Q: What are the target and the starting binder?

A: The target is the phosphocarrier protein HPr from Enterocloster: MLEERFVLKDSMGLHARPAAQLMMALKDIQSAVTISGNGEQVDGKDVIQILSLGCVQGDQITFTAEGPDEEKAMEAVRRVMKELDC

The starting binder is a nanobody, numbered sequentially along its chain: QVQLVESGGGLVQAGGSLRLSCAASGFTLSDYITAWYRQAPGKEREWVAAIDGPGDIIRYADSVKGRFTISRDNAKNTVYLQMNSLKPEDTAVYYCNVLIMLPGGRLDEYWGQGTQVTVSA

Folding the sequences together gives this model.
């Protein structure tokens, strides 16, 4: 199990575009990926669940990856999160 | 070109109902995610509800569960937000947000201009 925390830098928070980027990066990952924020915990492979977190700029969110390819999963998460300020 | 047009806002008394519409032109809503957001004066924009392309997955913010219903009519290329039992705290500009997921991993995101909803005591 891998766990990593991020601070949202996007001025619109975790809206539809970043949510879809996460889902696309994770859709072929076998490991379970969970996103925690605002006291909620959601499936990182489901765009609508990601949106429902309601996270905004400056919020801390935590990714948890557990499974056979959990390192590949977290690597994908890091790539997407690095790109969110574009 | 691509356009989103929100409509259905207005002034209503507490306990009343309104139905908001988000009509798309220049693309088809059936293959993408539509969400409603709202922004009250002096507050940050808040997610309200979302529906996926097929209409199978629907989520609501806790503040609106049981009162609001999101739906879609693919023949009219329109997503609706039915708002019942309206409260003064529902007063806001409501925005439609659409994400289009295209082949090859391309993502296009659109926002409408907003429609004002005012709920009086």
């Amino acid at each position: 199990m891998l766990e990593e925390r991020f601070v949202l830098k996007d001025s619109m928070g975790l809206h539809a575009r970043p949510a879809a980027q996460l889902m696309m990066a994770l859709k072929d990952i076998q490991s379970a990926v969970t996103i925690s924020g605002n006291g909620e915990q959601v499936d990182g492979k489901d765009v609508i669940q990601i949106l429902s977190l309601g996270c905004v700029q400056g919020d801390q969110i935590t990714f948890t990856a557990e499974g056979p390819d959990e390192e590949k999963a977290m690597e994908a998460v890091r790539r997407v999160m690095k790109e969110l300020d574009c | 070109q691509v356009q989103l047009v929100e409509s259905g806002g207005g002034l209503v008394q507490a306990g009343g109902s309104l139905r908001l519409s988000c009509a798309a032109s220049g693309f088809t809503l059936s293959d993408y995610i539509t969400a409603w957001y709202r922004q009250a004066p002096g507050k940050e924009r808040e997610w309200v509800a979302a529906i996926d392309g097929p209409g199978d997955i629907i989520r609501y913010a806790d503040s609106v569960k049981g009162r609001f219903t999101i739906s879609r009519d693919n023949a009219k290329n329109t997503v609706y937000l039915q708002m019942n039992s309206l409260k003064p705290e529902d007063t806001a500009v409501y925005y439609c947000n659409v994400l289009i997921m295209l082949p090859g991993g391309r993502l296009d995101e659109y926002w409408g201009q907003g429609t004002q909803v005012t709920v009086s005591a």

Q: Where do they meet?

A: The binder's CDR3 lies against the target's His15 and the helix from Ala16 to Met24. CDR1, CDR2 and framework Trp47 cover a largely hydrophobic helical patch formed by the target's Val47, Ile48, Leu51 and Ser52. All structures and binding effects here are computed, with no binder made or tested.

Q: What does L29S do?

A: It is predicted to strengthen binding and becomes the reference. Neither leucine nor serine at this CDR1 position keeps steady contact with the target. Binder Glu109 gains packing against the target's His15, so the effect may be indirect.

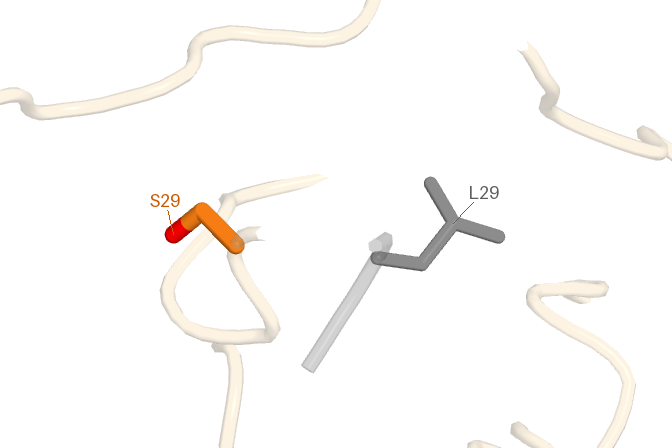
L29S, with the old binder overlaid on the new pose and no target residue near enough to draw; close-ups show old side chains gray, new ones orange and target residues blue. In every panel, a dashed line is a polar contact in that particular model; only those that persist from model to model count as bonds in the text.

Q: And L107I, in CDR3?

A: Computed binding goes down. Both side chains lie against the target's Ala20, Gln21 and Met24, and the backbone hydrogen bond to Arg17 persists. Binder Asp52 loses contact with the target's Ile48, but the local contacts offer no explanation.

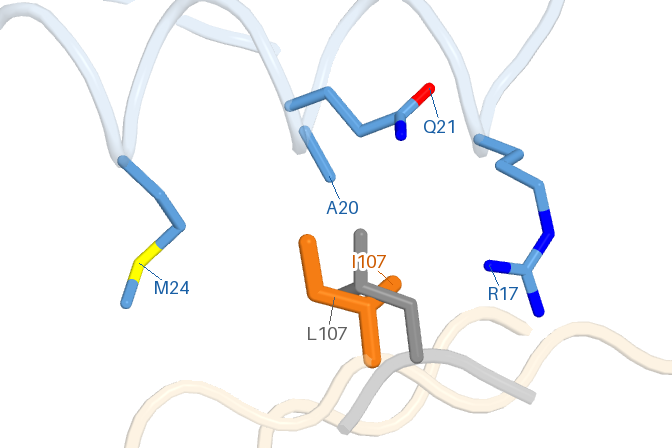
L107I beside the target's Arg17, Ala20, Gln21 and Met24.

Q: What about I33R, in CDR1?

A: The predicted loss is large, and the candidate cannot be placed reliably on the target. Ile33 rests against the target's Val47 and Ile48, a nonpolar surface that probably suits a long, charged arginine poorly.

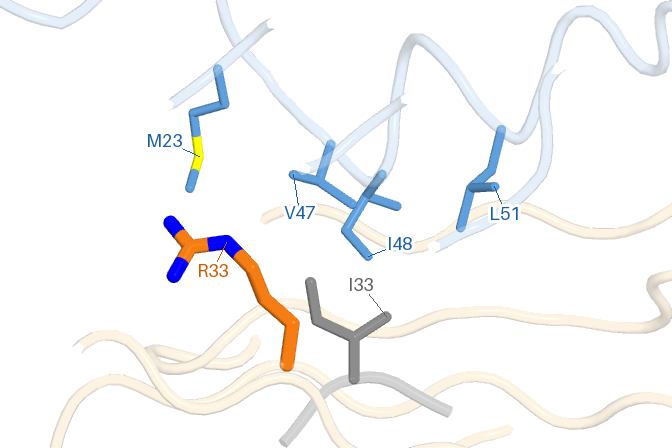
I33R with the target's Met23, Val47, Ile48 and Leu51.

Q: How does N97G fare?

A: It is computed to be strongly unfavorable, leaving the binding mode uncertain. Asn97 only grazes the target's His15 and Ala16, too little to explain this. Glycine might loosen the base of CDR3.

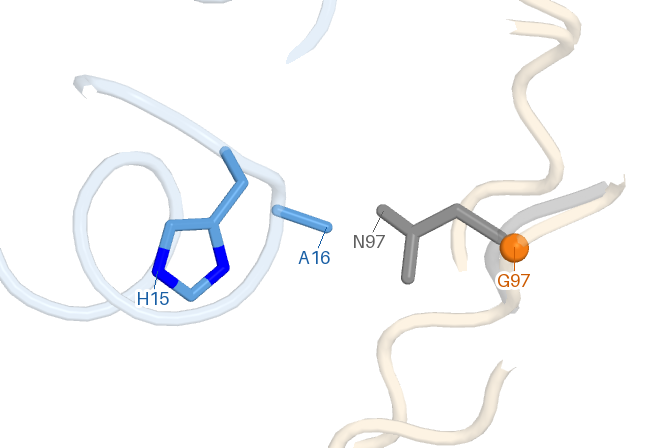
N97G overlaid on the reference pose, near the target's His15 and Ala16.

Q: What happens with I57S, in CDR2?

A: It comes out ahead in the prediction and joins L29S in the reference. The smaller, polar serine still touches the target's Ile48, while binder Ile33 loses its contact there. This suggests position 57 needs no hydrophobic bulk, though the gain itself is unexplained.

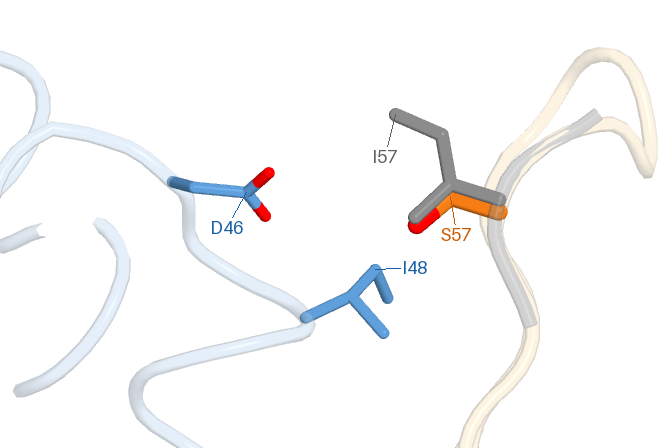
I57S near the target's Asp46 and Ile48.

Q: And L107I on this reference?

A: It is again predicted to weaken binding. Its own contacts hold, but binder Asn97 and Glu109 lose hydrogen bonds to the target's Ala16 backbone, and binder Leu99 leaves Arg17. Isoleucine branches closer to the backbone and may shift the loop.

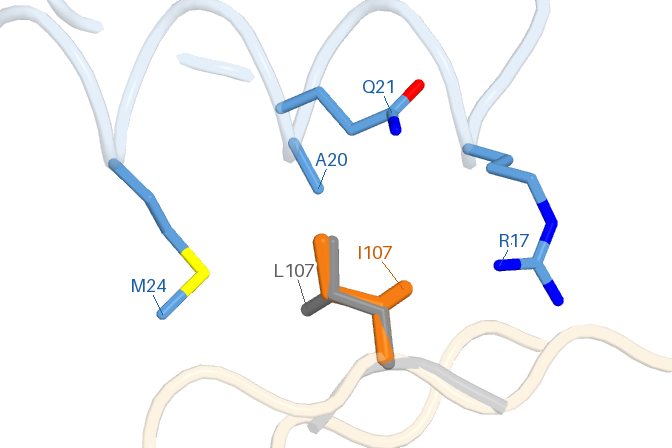
L107I against the target's Arg17, Ala20, Gln21 and Met24.

Q: What does A35L+A50I+L107G do?

A: Computed binding falls sharply, with no dependable pose. In the reference, Ala35 in CDR1 brushes the target's Leu51, and Ala50 in CDR2 sits against Ile48. Larger residues could crowd that patch, while Gly107 removes a side chain covering the target's Ala20, Gln21 and Met24. The three effects cannot be separated.

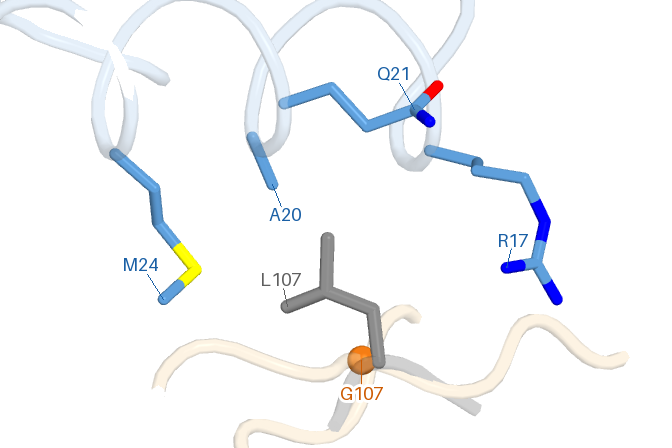
L107G overlaid on the reference pose, with the target's Arg17, Ala20, Gln21 and Met24.

Q: What about G105D, in CDR3?

A: Predicted binding is about the same, so the reference stays. Glycine hardly reaches the target's Met24, whereas aspartate packs against it and forms a salt bridge with Lys27. The cost of drawing those charges out of water may cancel the benefit.

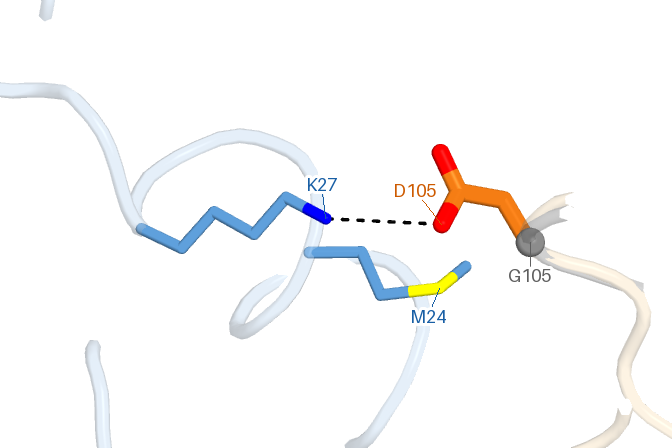
G105D with the target's Met24 and Lys27.

Q: And L99D, in the same loop?

A: This is a predicted loss. Leucine contacts the target's Ala16, Arg17 and Ala20; aspartate gives up Ala20 and forms a salt bridge with Arg17. Binder Glu109 loses its own bridge to Arg17 and its hydrogen bond to Ala16, suggesting the two acids compete. Added packing by binder residues 33, 35 and 50 apparently does not compensate.

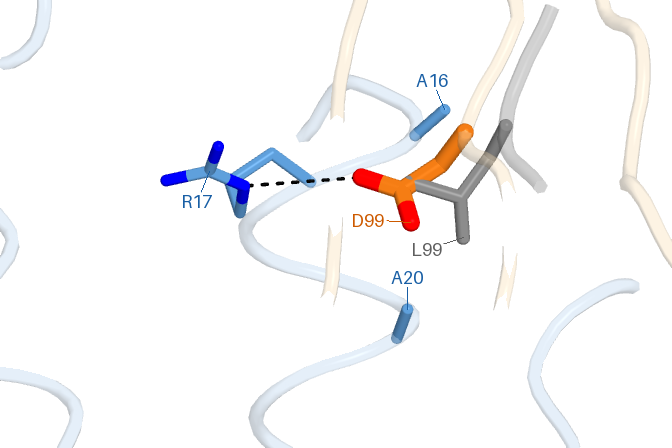
L99D beside the target's Ala16, Arg17 and Ala20.

Q: How does E109I, also in CDR3, turn out?

A: It comes out far behind in the prediction. Glutamate hydrogen-bonds to the target's His15 and the backbone of Ala16 and Arg17, and pairs with Arg17's charge. Isoleucine keeps only packing against Arg17, and binder Asn97, Asp52 and Ser57 lose contacts too. A carboxylate likely suits the free backbone NH groups at the start of this helix.

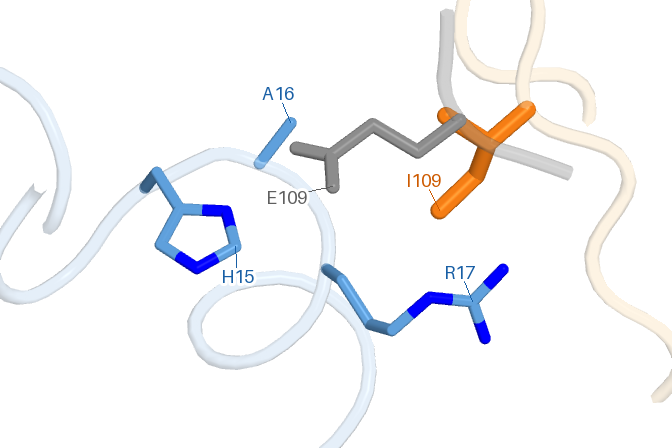
E109I with the target's His15, Ala16 and Arg17.

Q: What does L99G+M101F+L107I do?

A: Computed binding goes up, and all three mutations enter the reference. Met101 only skims the target's Met23, but the broad phenylalanine ring covers Ala20, Met23 and Met24. Gly99 gives up nearly all of leucine's contacts, and Ile107 keeps Ala20 and Gln21 while losing Met24 and the Arg17 hydrogen bond. Binder Ile33 and Ala50 gain packing, although Glu109 loses its salt bridge. Glycine may make room for the ring, but the credit belongs to the combination.

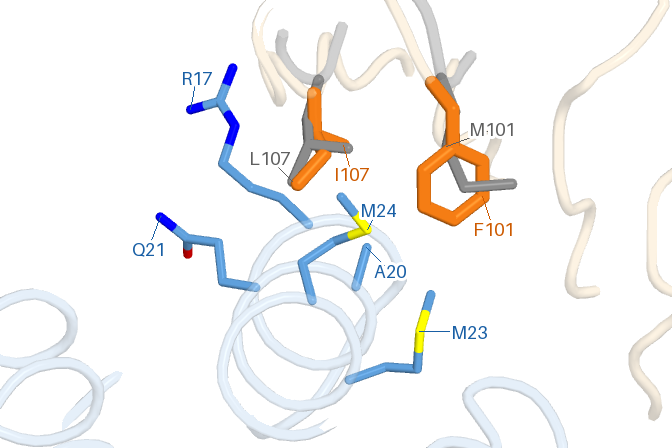
L107I and M101F with the target's Arg17, Ala20, Gln21, Met23 and Met24.

Q: And I107H?

A: It is computed to be unfavorable. The more polar histidine touches the same target residues, Ala20 and Gln21. Binder Glu109 regains its salt bridge and Trp47 reaches the target's Gly54, while binder Ile33 leaves Ala16. These changes give no clear cause.

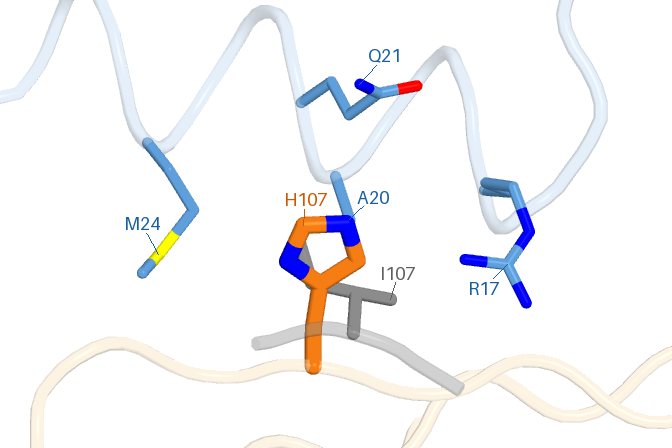
I107H near the target's Arg17, Ala20, Gln21 and Met24.

Q: What about P54S+S57H+I107V?

A: Computed binding hardly moves, and the reference is kept. CDR2 position 54 has no lasting target contact either way, and His57 touches the target's Ile48 as serine does. The shorter Val107 keeps Ala20 and trades Gln21 for Arg17.

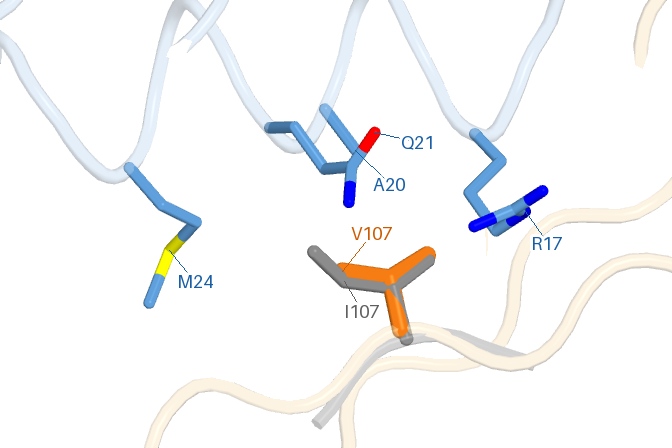
I107V with the target's Arg17, Ala20, Gln21 and Met24.

Q: How does I33L+S57F+E109I fare?

A: It is predicted to weaken binding greatly, and no trustworthy pose emerges. The mutations reshape the side chain against the target's Ala16, Val47 and Ile48, add bulk beside Ile48, and remove Glu109's hydrogen-bonding group. E109I could suffice, given its large predicted loss alone.

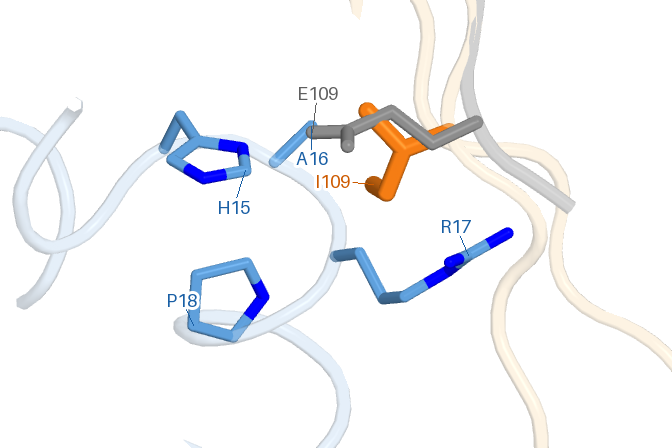
E109I overlaid on the reference pose, with the target's His15, Ala16, Arg17 and Pro18.

Q: And R59G+F101I+I107D?

A: The result is a large predicted loss. Arg59 in CDR2 lies along the target's Ile48, Gln49 and Ser52, whereas glycine scarcely reaches Ile48. Ile101 loses Met23, and Asp107 gives up Ala20 while gaining a salt bridge to Arg17 and a hydrogen bond to Gln21. Binder Ile33 and Ala50 also lose packing. Together, the lost contacts seem to outweigh the new polar ones.

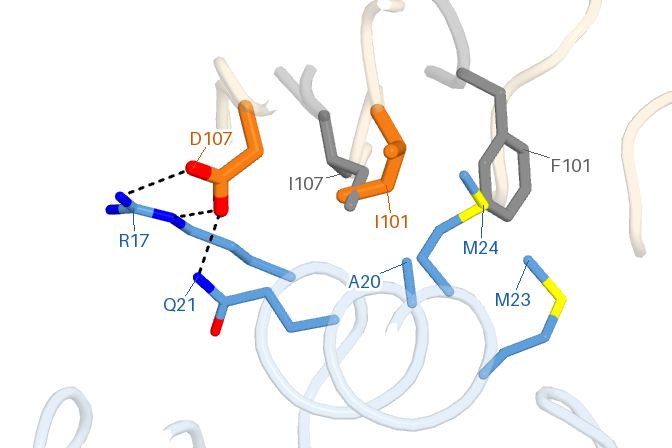
I107D and F101I with the target's Arg17, Ala20, Gln21, Met23 and Met24.

Q: What does A50S+I58Q+R59Y do?

A: Computed binding drops steeply. Ser50 still meets the target's Ile48 and Leu51, and Tyr59 keeps arginine's partners while adding a hydrogen bond to Gln49. Binder positions 57 and 58 lose touch with Ile48. A hydroxyl against nonpolar residues or the removed positive charge might matter, but the contacts leave so large a drop unexplained.

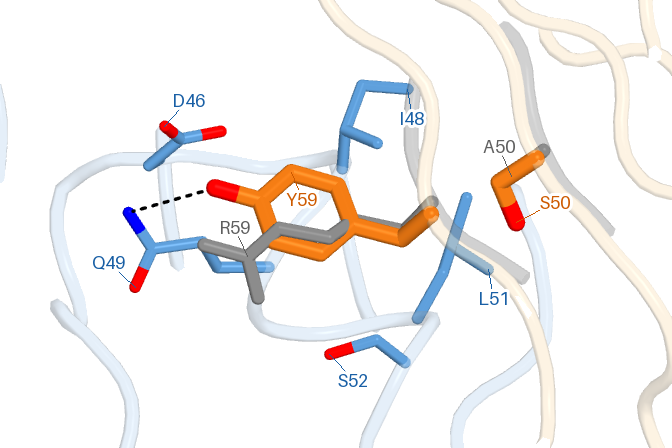
R59Y and A50S near the target's Asp46, Ile48, Gln49, Leu51 and Ser52.

Q: Which candidate is best overall?

A: L29S+I57S+L99G+M101F+L107I is far ahead of the start in predicted binding, with a confidently modelled interface: QVQLVESGGGLVQAGGSLRLSCAASGFTSSDYITAWYRQAPGKEREWVAAIDGPGDSIRYADSVKGRFTISRDNAKNTVYLQMNSLKPEDTAVYYCNVGIFLPGGRIDEYWGQGTQVTVSA

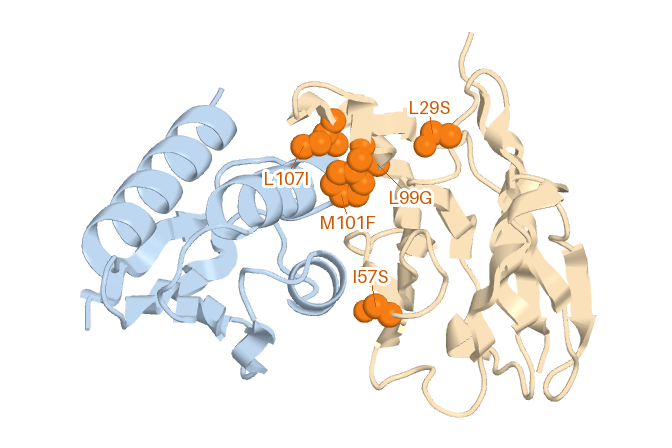
The final complex, with the target pale blue, the binder pale orange and side chains that differ from the start as orange spheres.

Q: What does this target want from a binder?

A: The predictions favor glutamate at binder position 109, hydrogen-bonded to the target's His15 and the Ala16–Arg17 backbone, with Asn97 alongside. Over the target's Ala20 to Met24, they favor aromatic Phe101 and aliphatic Ile107 together with Gly99, although L107I alone is a predicted loss.

Around the target's Val47, Ile48 and Leu51, they favor keeping hydrophobic Ile33, small Ala50 and long Arg59, the last two supported only by combined mutations. Serine suits binder positions 29 and 57. Framework Trp47, and Tyr37, Arg45 and Trp111 by the target's Met12 and His15, complete the interface but are never varied.

The predictions argue against arginine at 33, glycine at 97, aspartate at 99, histidine at 107 and removing the acid at 109. No candidate that adds a salt bridge comes out ahead, so they favor preserving the packing and Glu109's hydrogen bonds over adding charge pairs.